# Designing a minibinder against a glutathione S-transferase-like protein

The target is a glutathione S-transferase-like protein from Gammaproteobacteria.

Target sequence: MSNLFQNLTTQSVTLYYSPTCGYCYRVLNAIEAMNLKIATENIRFNNEARVELYKGGGKTQVPALRIKDAEGKIHWMYESLDIIEFLETQFTSPTA

Starting minibinder sequence: SNAFFDFSGFSDREIDAVDAIVYAGVEYGYTKERIRRLLRRRGFSPEKQDFVVRFYENVLKLKQ

Predicted structure:
Amino acid sequence: MSNLFQNLTTQSVTLYYSPTCGYCYRVLNAIEAMNLKIATENIRFNNEARVELYKGGGKTQVPALRIKDAEGKIHWMYESLDIIEFLETQFTSPTA
Amino acid sequence: SNAFFDFSGFSDREIDAVDAIVYAGVEYGYTKERIRRLLRRRGFSPEKQDFVVRFYENVLKLKQ
């Protein structure tokens, strides 16, 4: 099964979240269930992460996934269910 | 062990309300009793009130 971002590793992505955001825990729970080790940034405690998120999308909406592609270009994905589907497609093994 | 809070029993409208209440609680220092009262006024069941109060307690620990 091919994917849109070939050769990504879990080190290519970072989840931006807030501890007050219930939608963020939907993603965090899915990451745990997939047994993935994904970097996170708590935008409530990290102003630089919050500024980067704002520059990427014009708003500080969370959850957000920062994706660095193979060419070093940064992409931002929003919406908890879309993020979960992306992570599952990219980082879990399909049935052979 | 880390406690992950599972909102699967909540509608998106309910999550929106919880997010707003918890955010205000952190910003303005609401007591757990005030959080529960706000949830009750929004029609949350006692079980959901208990869940959100535990969530709020965890958020407060992360703030510190």

All structures and binding outcomes here are computed predictions, not laboratory measurements.

## The N-terminal loop and helix 1

The first mutant carries the replacement Phe4Ser in the binder's N-terminal loop, where phenylalanine only grazes target Asn29. The modelled interface is essentially unchanged, so the starting design remains the parent sequence, the best design so far and the basis for the next mutant. Ser4 makes no lasting contact with the target, and the ring appears to contribute little.

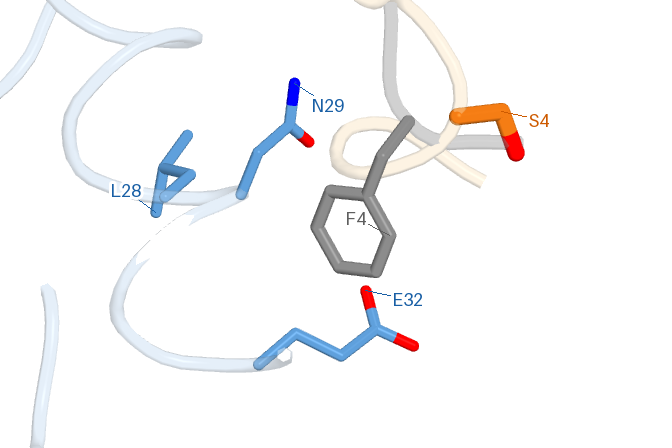
Phe4Ser near target Leu28, Asn29 and Glu32, with the old side chain in gray, the new one in orange and target residues in blue. Here and below, any dashes link polar atoms that lie close in one sampled model; only those that persist from model to model count as bonds in the text.

In binder helix 1, Val22Tyr enlarges a side chain that rests against target Thr20. The modelled interaction gets weaker, and valine stays. The mutant cannot be placed reliably on the target, so its contacts are unknown, but a spot that fits valine may be too tight for an aromatic ring.

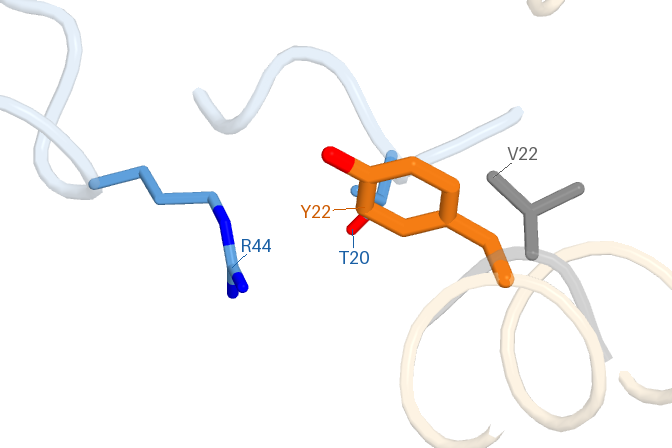
Val22Tyr, overlaid on the parent's pose, with target Thr20 and Arg44.

Binder Glu27 forms a salt bridge with target Arg44, and Glu27Trp exchanges it for a large, neutral ring system. The modelled interface deteriorates, leaving the parent sequence as it was. No dependable binding arrangement emerges. Tryptophan can stack against arginine, but here that possibility seems a poor substitute for an opposite charge.

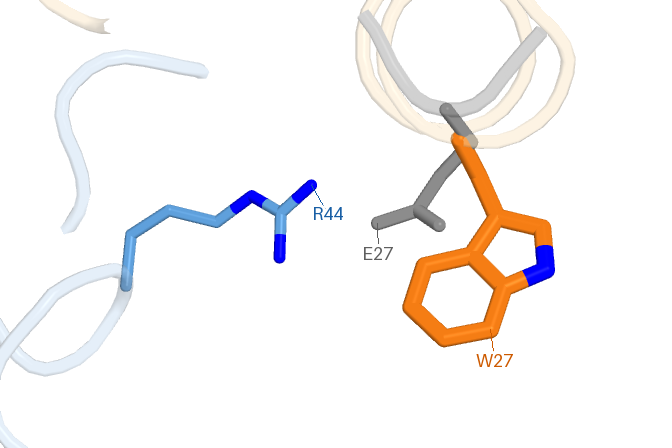
Glu27Trp beside target Arg44.

Tyr23Asp changes a binder residue one helical turn earlier, whose ring lightly brushes target Thr20 and Arg44. The modelled interface improves, and this mutant becomes the parent sequence. Asp23 forms a salt bridge with target Arg44, while binder Val26 gains contact with target Phe45. The likely benefit is that a loosely engaged ring gives way to a carboxylate, which joins binder Glu27 around the positive arginine.

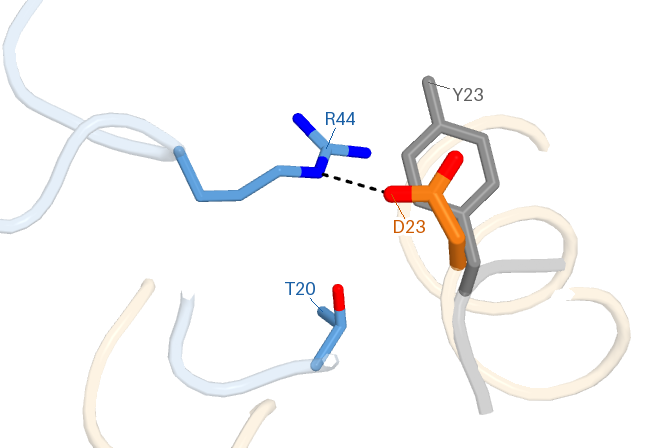
Tyr23Asp with target Thr20 and Arg44.

Asp19Asn neutralizes a binder side chain that lies against target Cys21 and hydrogen-bonds to the backbone of target Gly22. The modelled interaction gets stronger, so Asn19 is carried forward. It keeps those contacts, and binder Asp23 gains a hydrogen bond to target Thr20. An amide generally costs less to withdraw from water than a carboxylate, which may explain the advantage at a site with no salt bridge.

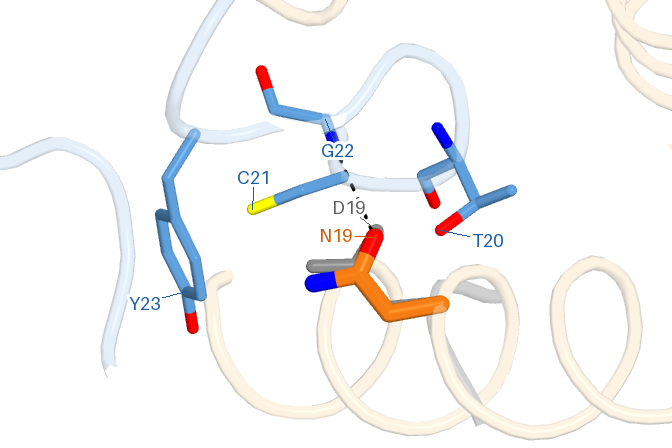
Asp19Asn next to target Thr20, Cys21, Gly22 and Tyr23.

## Around target Phe45

Binder Val26 now sits against target Arg44 and Phe45. With Val26Tyr, the modelled interface deteriorates, and the replacement is dropped. Tyrosine keeps these partners and reaches target Thr20, while binder Leu62 meets Phe45. However, binder Val59 loses target Pro19, and binder Lys63 loses Phe45. The larger ring seems to make its own contacts at the price of disturbing those of helix 3.

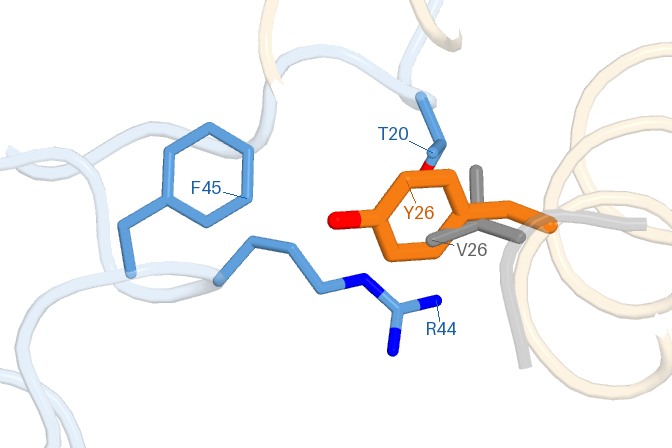
Val26Tyr among target Thr20, Arg44 and Phe45.

In helix 3, Lys63Ile puts a branched hydrocarbon in place of a lysine that leans on target Phe45. The result is a weaker modelled interaction, so lysine is retained. Ile63 only skims target Pro19, and binder Val26 also loses Phe45, although binder Phe4 gains target Leu28. Lysine's long, flexible chain probably reaches the target's ring in a way that isoleucine cannot.

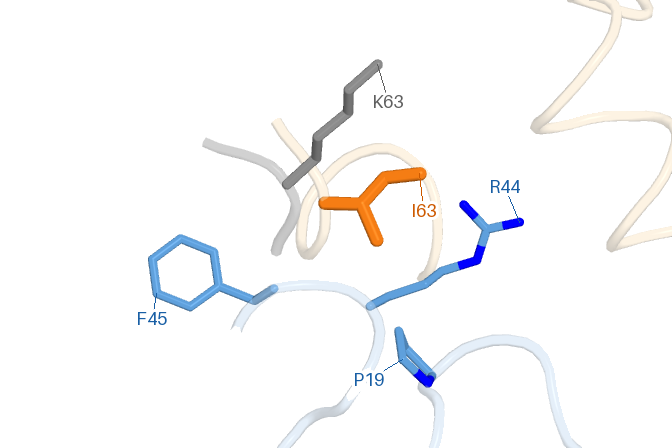
Lys63Ile with target Pro19, Arg44 and Phe45.

## Along the target helix, from Gly22 to Glu32

Phe7Ser removes a ring in the binder's loop that covers target Gly22 and Tyr25. The modelled interface deteriorates sharply, and the parent sequence keeps Phe7. The mutant has no well-defined position on the target. Glycine leaves room on a helix surface for a partner's large side chain, and serine is presumably too small and polar to fill it.

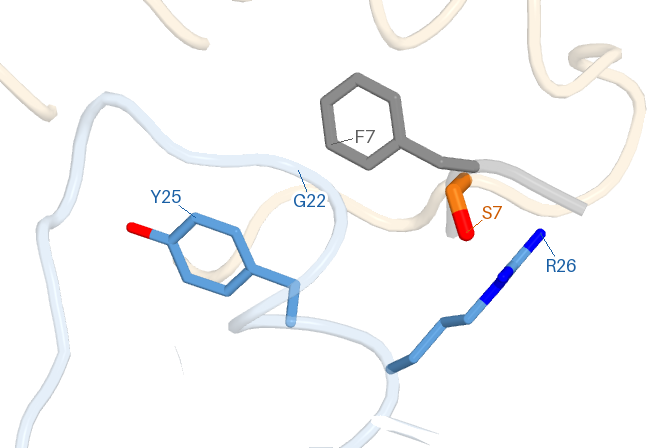
Phe7Ser facing target Gly22, Tyr25 and Arg26.

Phe55Val removes a ring in binder helix 3 that contacts target Thr20 and Tyr25. Here the modelled interaction gets stronger, and Val55 enters the parent sequence. Valine has only glancing contact with target Pro19 and Tyr25, and binder Asp23 loses its hydrogen bond to Thr20, but binder Val59 and Leu62 both come to lie against target Phe45. The smaller residue may let the rest of helix 3 settle more favorably.

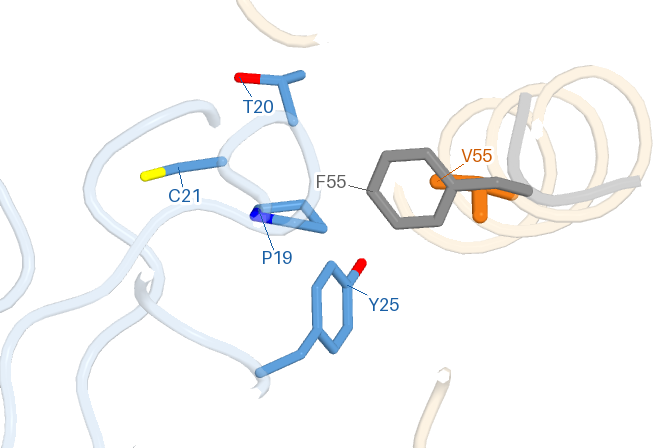
Phe55Val near target Pro19, Thr20, Cys21 and Tyr25.

Binder Asp12 touches target Tyr23, hydrogen-bonds to it through the binder backbone, and forms a salt bridge with target Arg26. Asp12Ile weakens the modelled interaction and is not kept. Isoleucine retains only a faint contact with Tyr23. Losing the charge pair and the hydrogen bond is the probable cost, with no new packing to repay it.

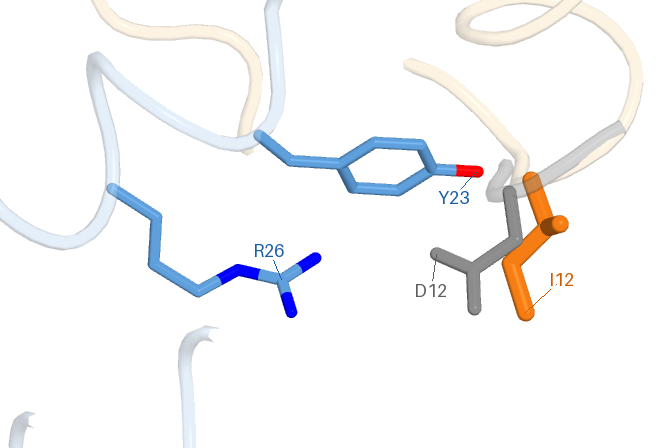
Asp12Ile beside target Tyr23 and Arg26.

Phe4Ile returns to the binder's loop, where the ring now lies across target Leu28, Asn29 and Glu32. The modelled interaction holds about level, and the parent sequence stands. Ile4 merely brushes Asn29. Together with the serine mutant, this suggests that position 4 matters little, even when its side chain looks well engaged.

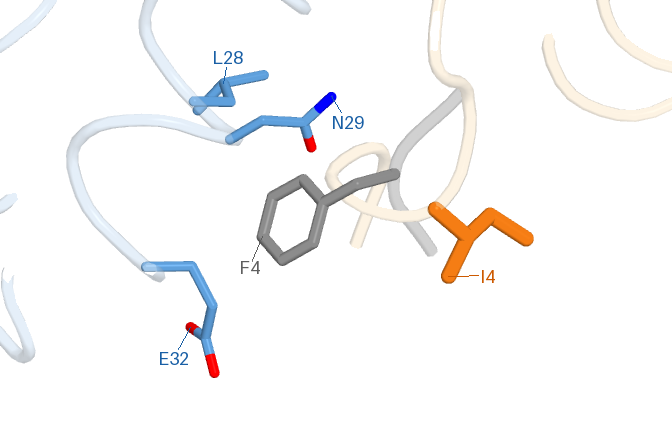
Phe4Ile with target Leu28, Asn29 and Glu32.

## Facing target Arg44, Gly22 and Tyr25

Asp23Tyr restores the binder's original tyrosine in place of the aspartate paired with target Arg44. The modelled interaction becomes much weaker, so Asp23 stays. No trustworthy model of the complex results. This agrees with the opposite replacement made earlier and supports the inference that the salt bridge remains valuable alongside Asn19 and Val55.

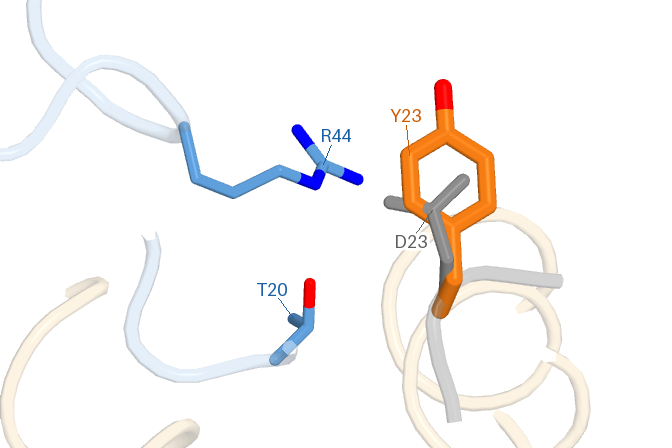
Asp23Tyr near target Thr20 and Arg44.

Binder Ile15 nestles against target Gly22 and Tyr23, and Ile15Thr makes it smaller and more polar. Little changes in the modelled interface, and isoleucine remains in the parent sequence. Thr15 touches the same target residues. Both side chains branch at the beta carbon, so that shared shape may be enough here.

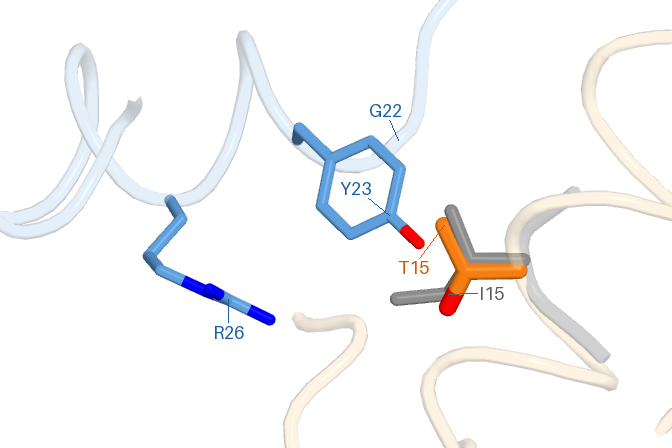
Ile15Thr with target Gly22, Tyr23 and Arg26.

Phe7Asp introduces a negative charge where the binder's ring meets target Gly22 and Tyr25. A large deterioration of the modelled interface follows, and the mutant is set aside. Its placement on the target is uncertain. Since neutral serine fares similarly, loss of the large nonpolar ring is a simpler explanation than the charge alone.

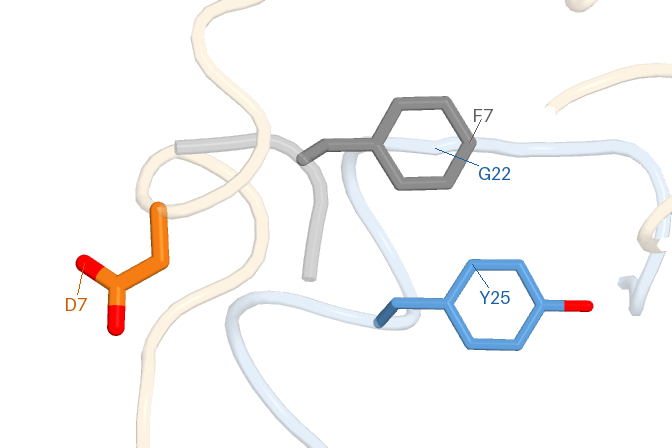
Phe7Asp, superimposed on the parent's pose, with target Gly22 and Tyr25.

In binder helix 3, Asn58Gly deletes a side chain that scarcely reaches target Tyr25. The modelled interaction is about as strong as before, and the replacement is not adopted. Gly58 has no persistent target contact, while binder Asp23 regains its hydrogen bond to target Thr20. Position 58 appears to be peripheral.

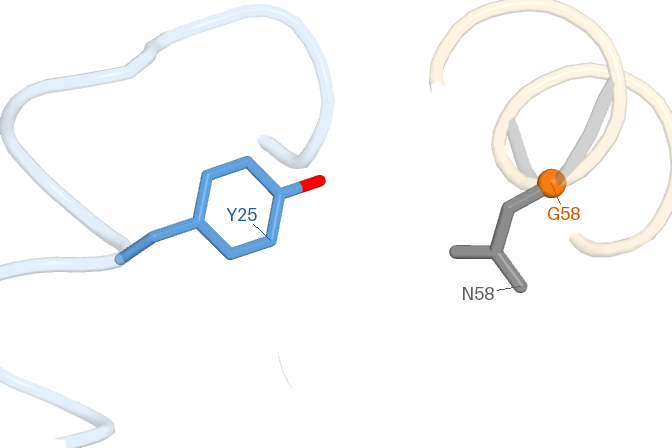
Asn58Gly beside target Tyr25.

## The target's Arg44–Phe45 loop and Asn29

Val26Gln places a longer, polar side chain where the binder's valine contacts target Arg44 and Phe45. The modelled interface deteriorates greatly, so valine is retained. Without a reliable bound structure, the new contacts cannot be read. Taken with the tyrosine mutant, the result suggests that this site prefers a compact, nonpolar residue.

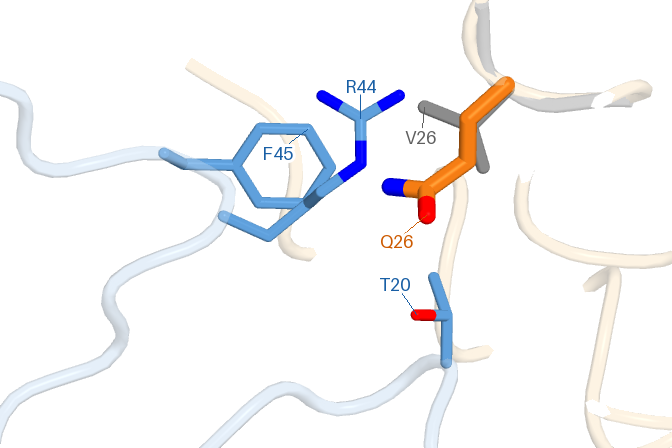
Val26Gln, overlaid on the parent's pose, with target Thr20, Arg44 and Phe45.

Lys63Trp offers target Phe45 an aromatic neighbor in place of the binder lysine lying against it. The modelled interaction gets far weaker, and the parent sequence is unchanged. Trp63 still contacts Phe45, and binder Asp23 gains a hydrogen bond to target Thr20. These contacts do not explain the decline.

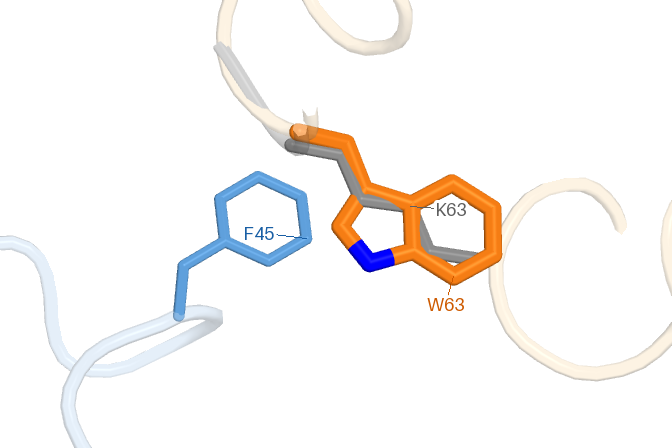
Lys63Trp next to target Phe45.

Asp6Ala removes a carboxylate in the binder's loop that makes only marginal contact with target Asn29. The modelled interface deteriorates severely, and Asp6 stays. The mutant yields no convincing bound arrangement, and so slight a contact cannot readily account for this. Aspartate often stabilizes turns by hydrogen-bonding to nearby backbone, so it might hold the loop that presents binder Phe5 and Phe7.

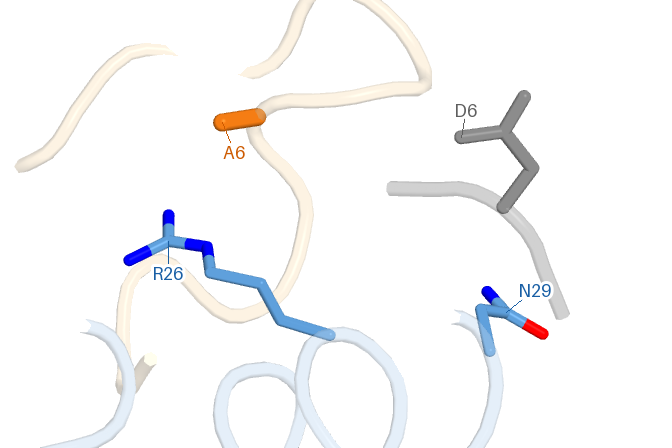
Asp6Ala, superimposed on the parent's pose, with target Arg26 and Asn29.

## The whole interface

The best design combines Tyr23Asp, Asp19Asn and Phe55Val. Its modelled interaction is far stronger than that of the starting design, and its interface is predicted with confidence.

Final sequence: SNAFFDFSGFSDREIDAVNAIVDAGVEYGYTKERIRRLLRRRGFSPEKQDFVVRVYENVLKLKQ

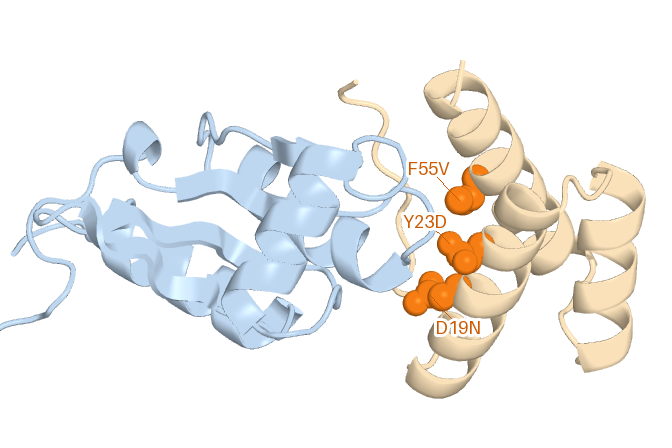
The final complex, with the target in pale blue, the binder in pale orange and side chains that differ from the start as orange spheres.

The predictions favor acidic binder residues opposite the target's arginines: Asp23 and Glu27 at Arg44, and Asp12 at Arg26. At binder position 19, which meets target Cys21 and the Gly22 backbone, they prefer neutral asparagine to aspartate.

For packing, they favor matching side-chain size to each site. Binder position 7 suits a large ring over target Gly22 and Tyr25, whereas compact valines suit position 22, against target Thr20, and position 26, against target Arg44 and Phe45. In helix 3 they favor a small residue at 55, with Val59, Leu62 and Lys63 gathered around target Phe45. Binder Asp6 is worth preserving despite its slight contact, while positions 4, 15 and 58 tolerate the replacements tried. Binder Phe5 and Asp16 hydrogen-bond to target Asn29 and Tyr23 respectively, the former through its backbone, but their importance is untested.

The predictions argue against trading the salt-bridging acids for hydrophobic or aromatic residues, and against small polar residues at 7, tyrosine at 22 or 26, glutamine at 26, and isoleucine or tryptophan at 63.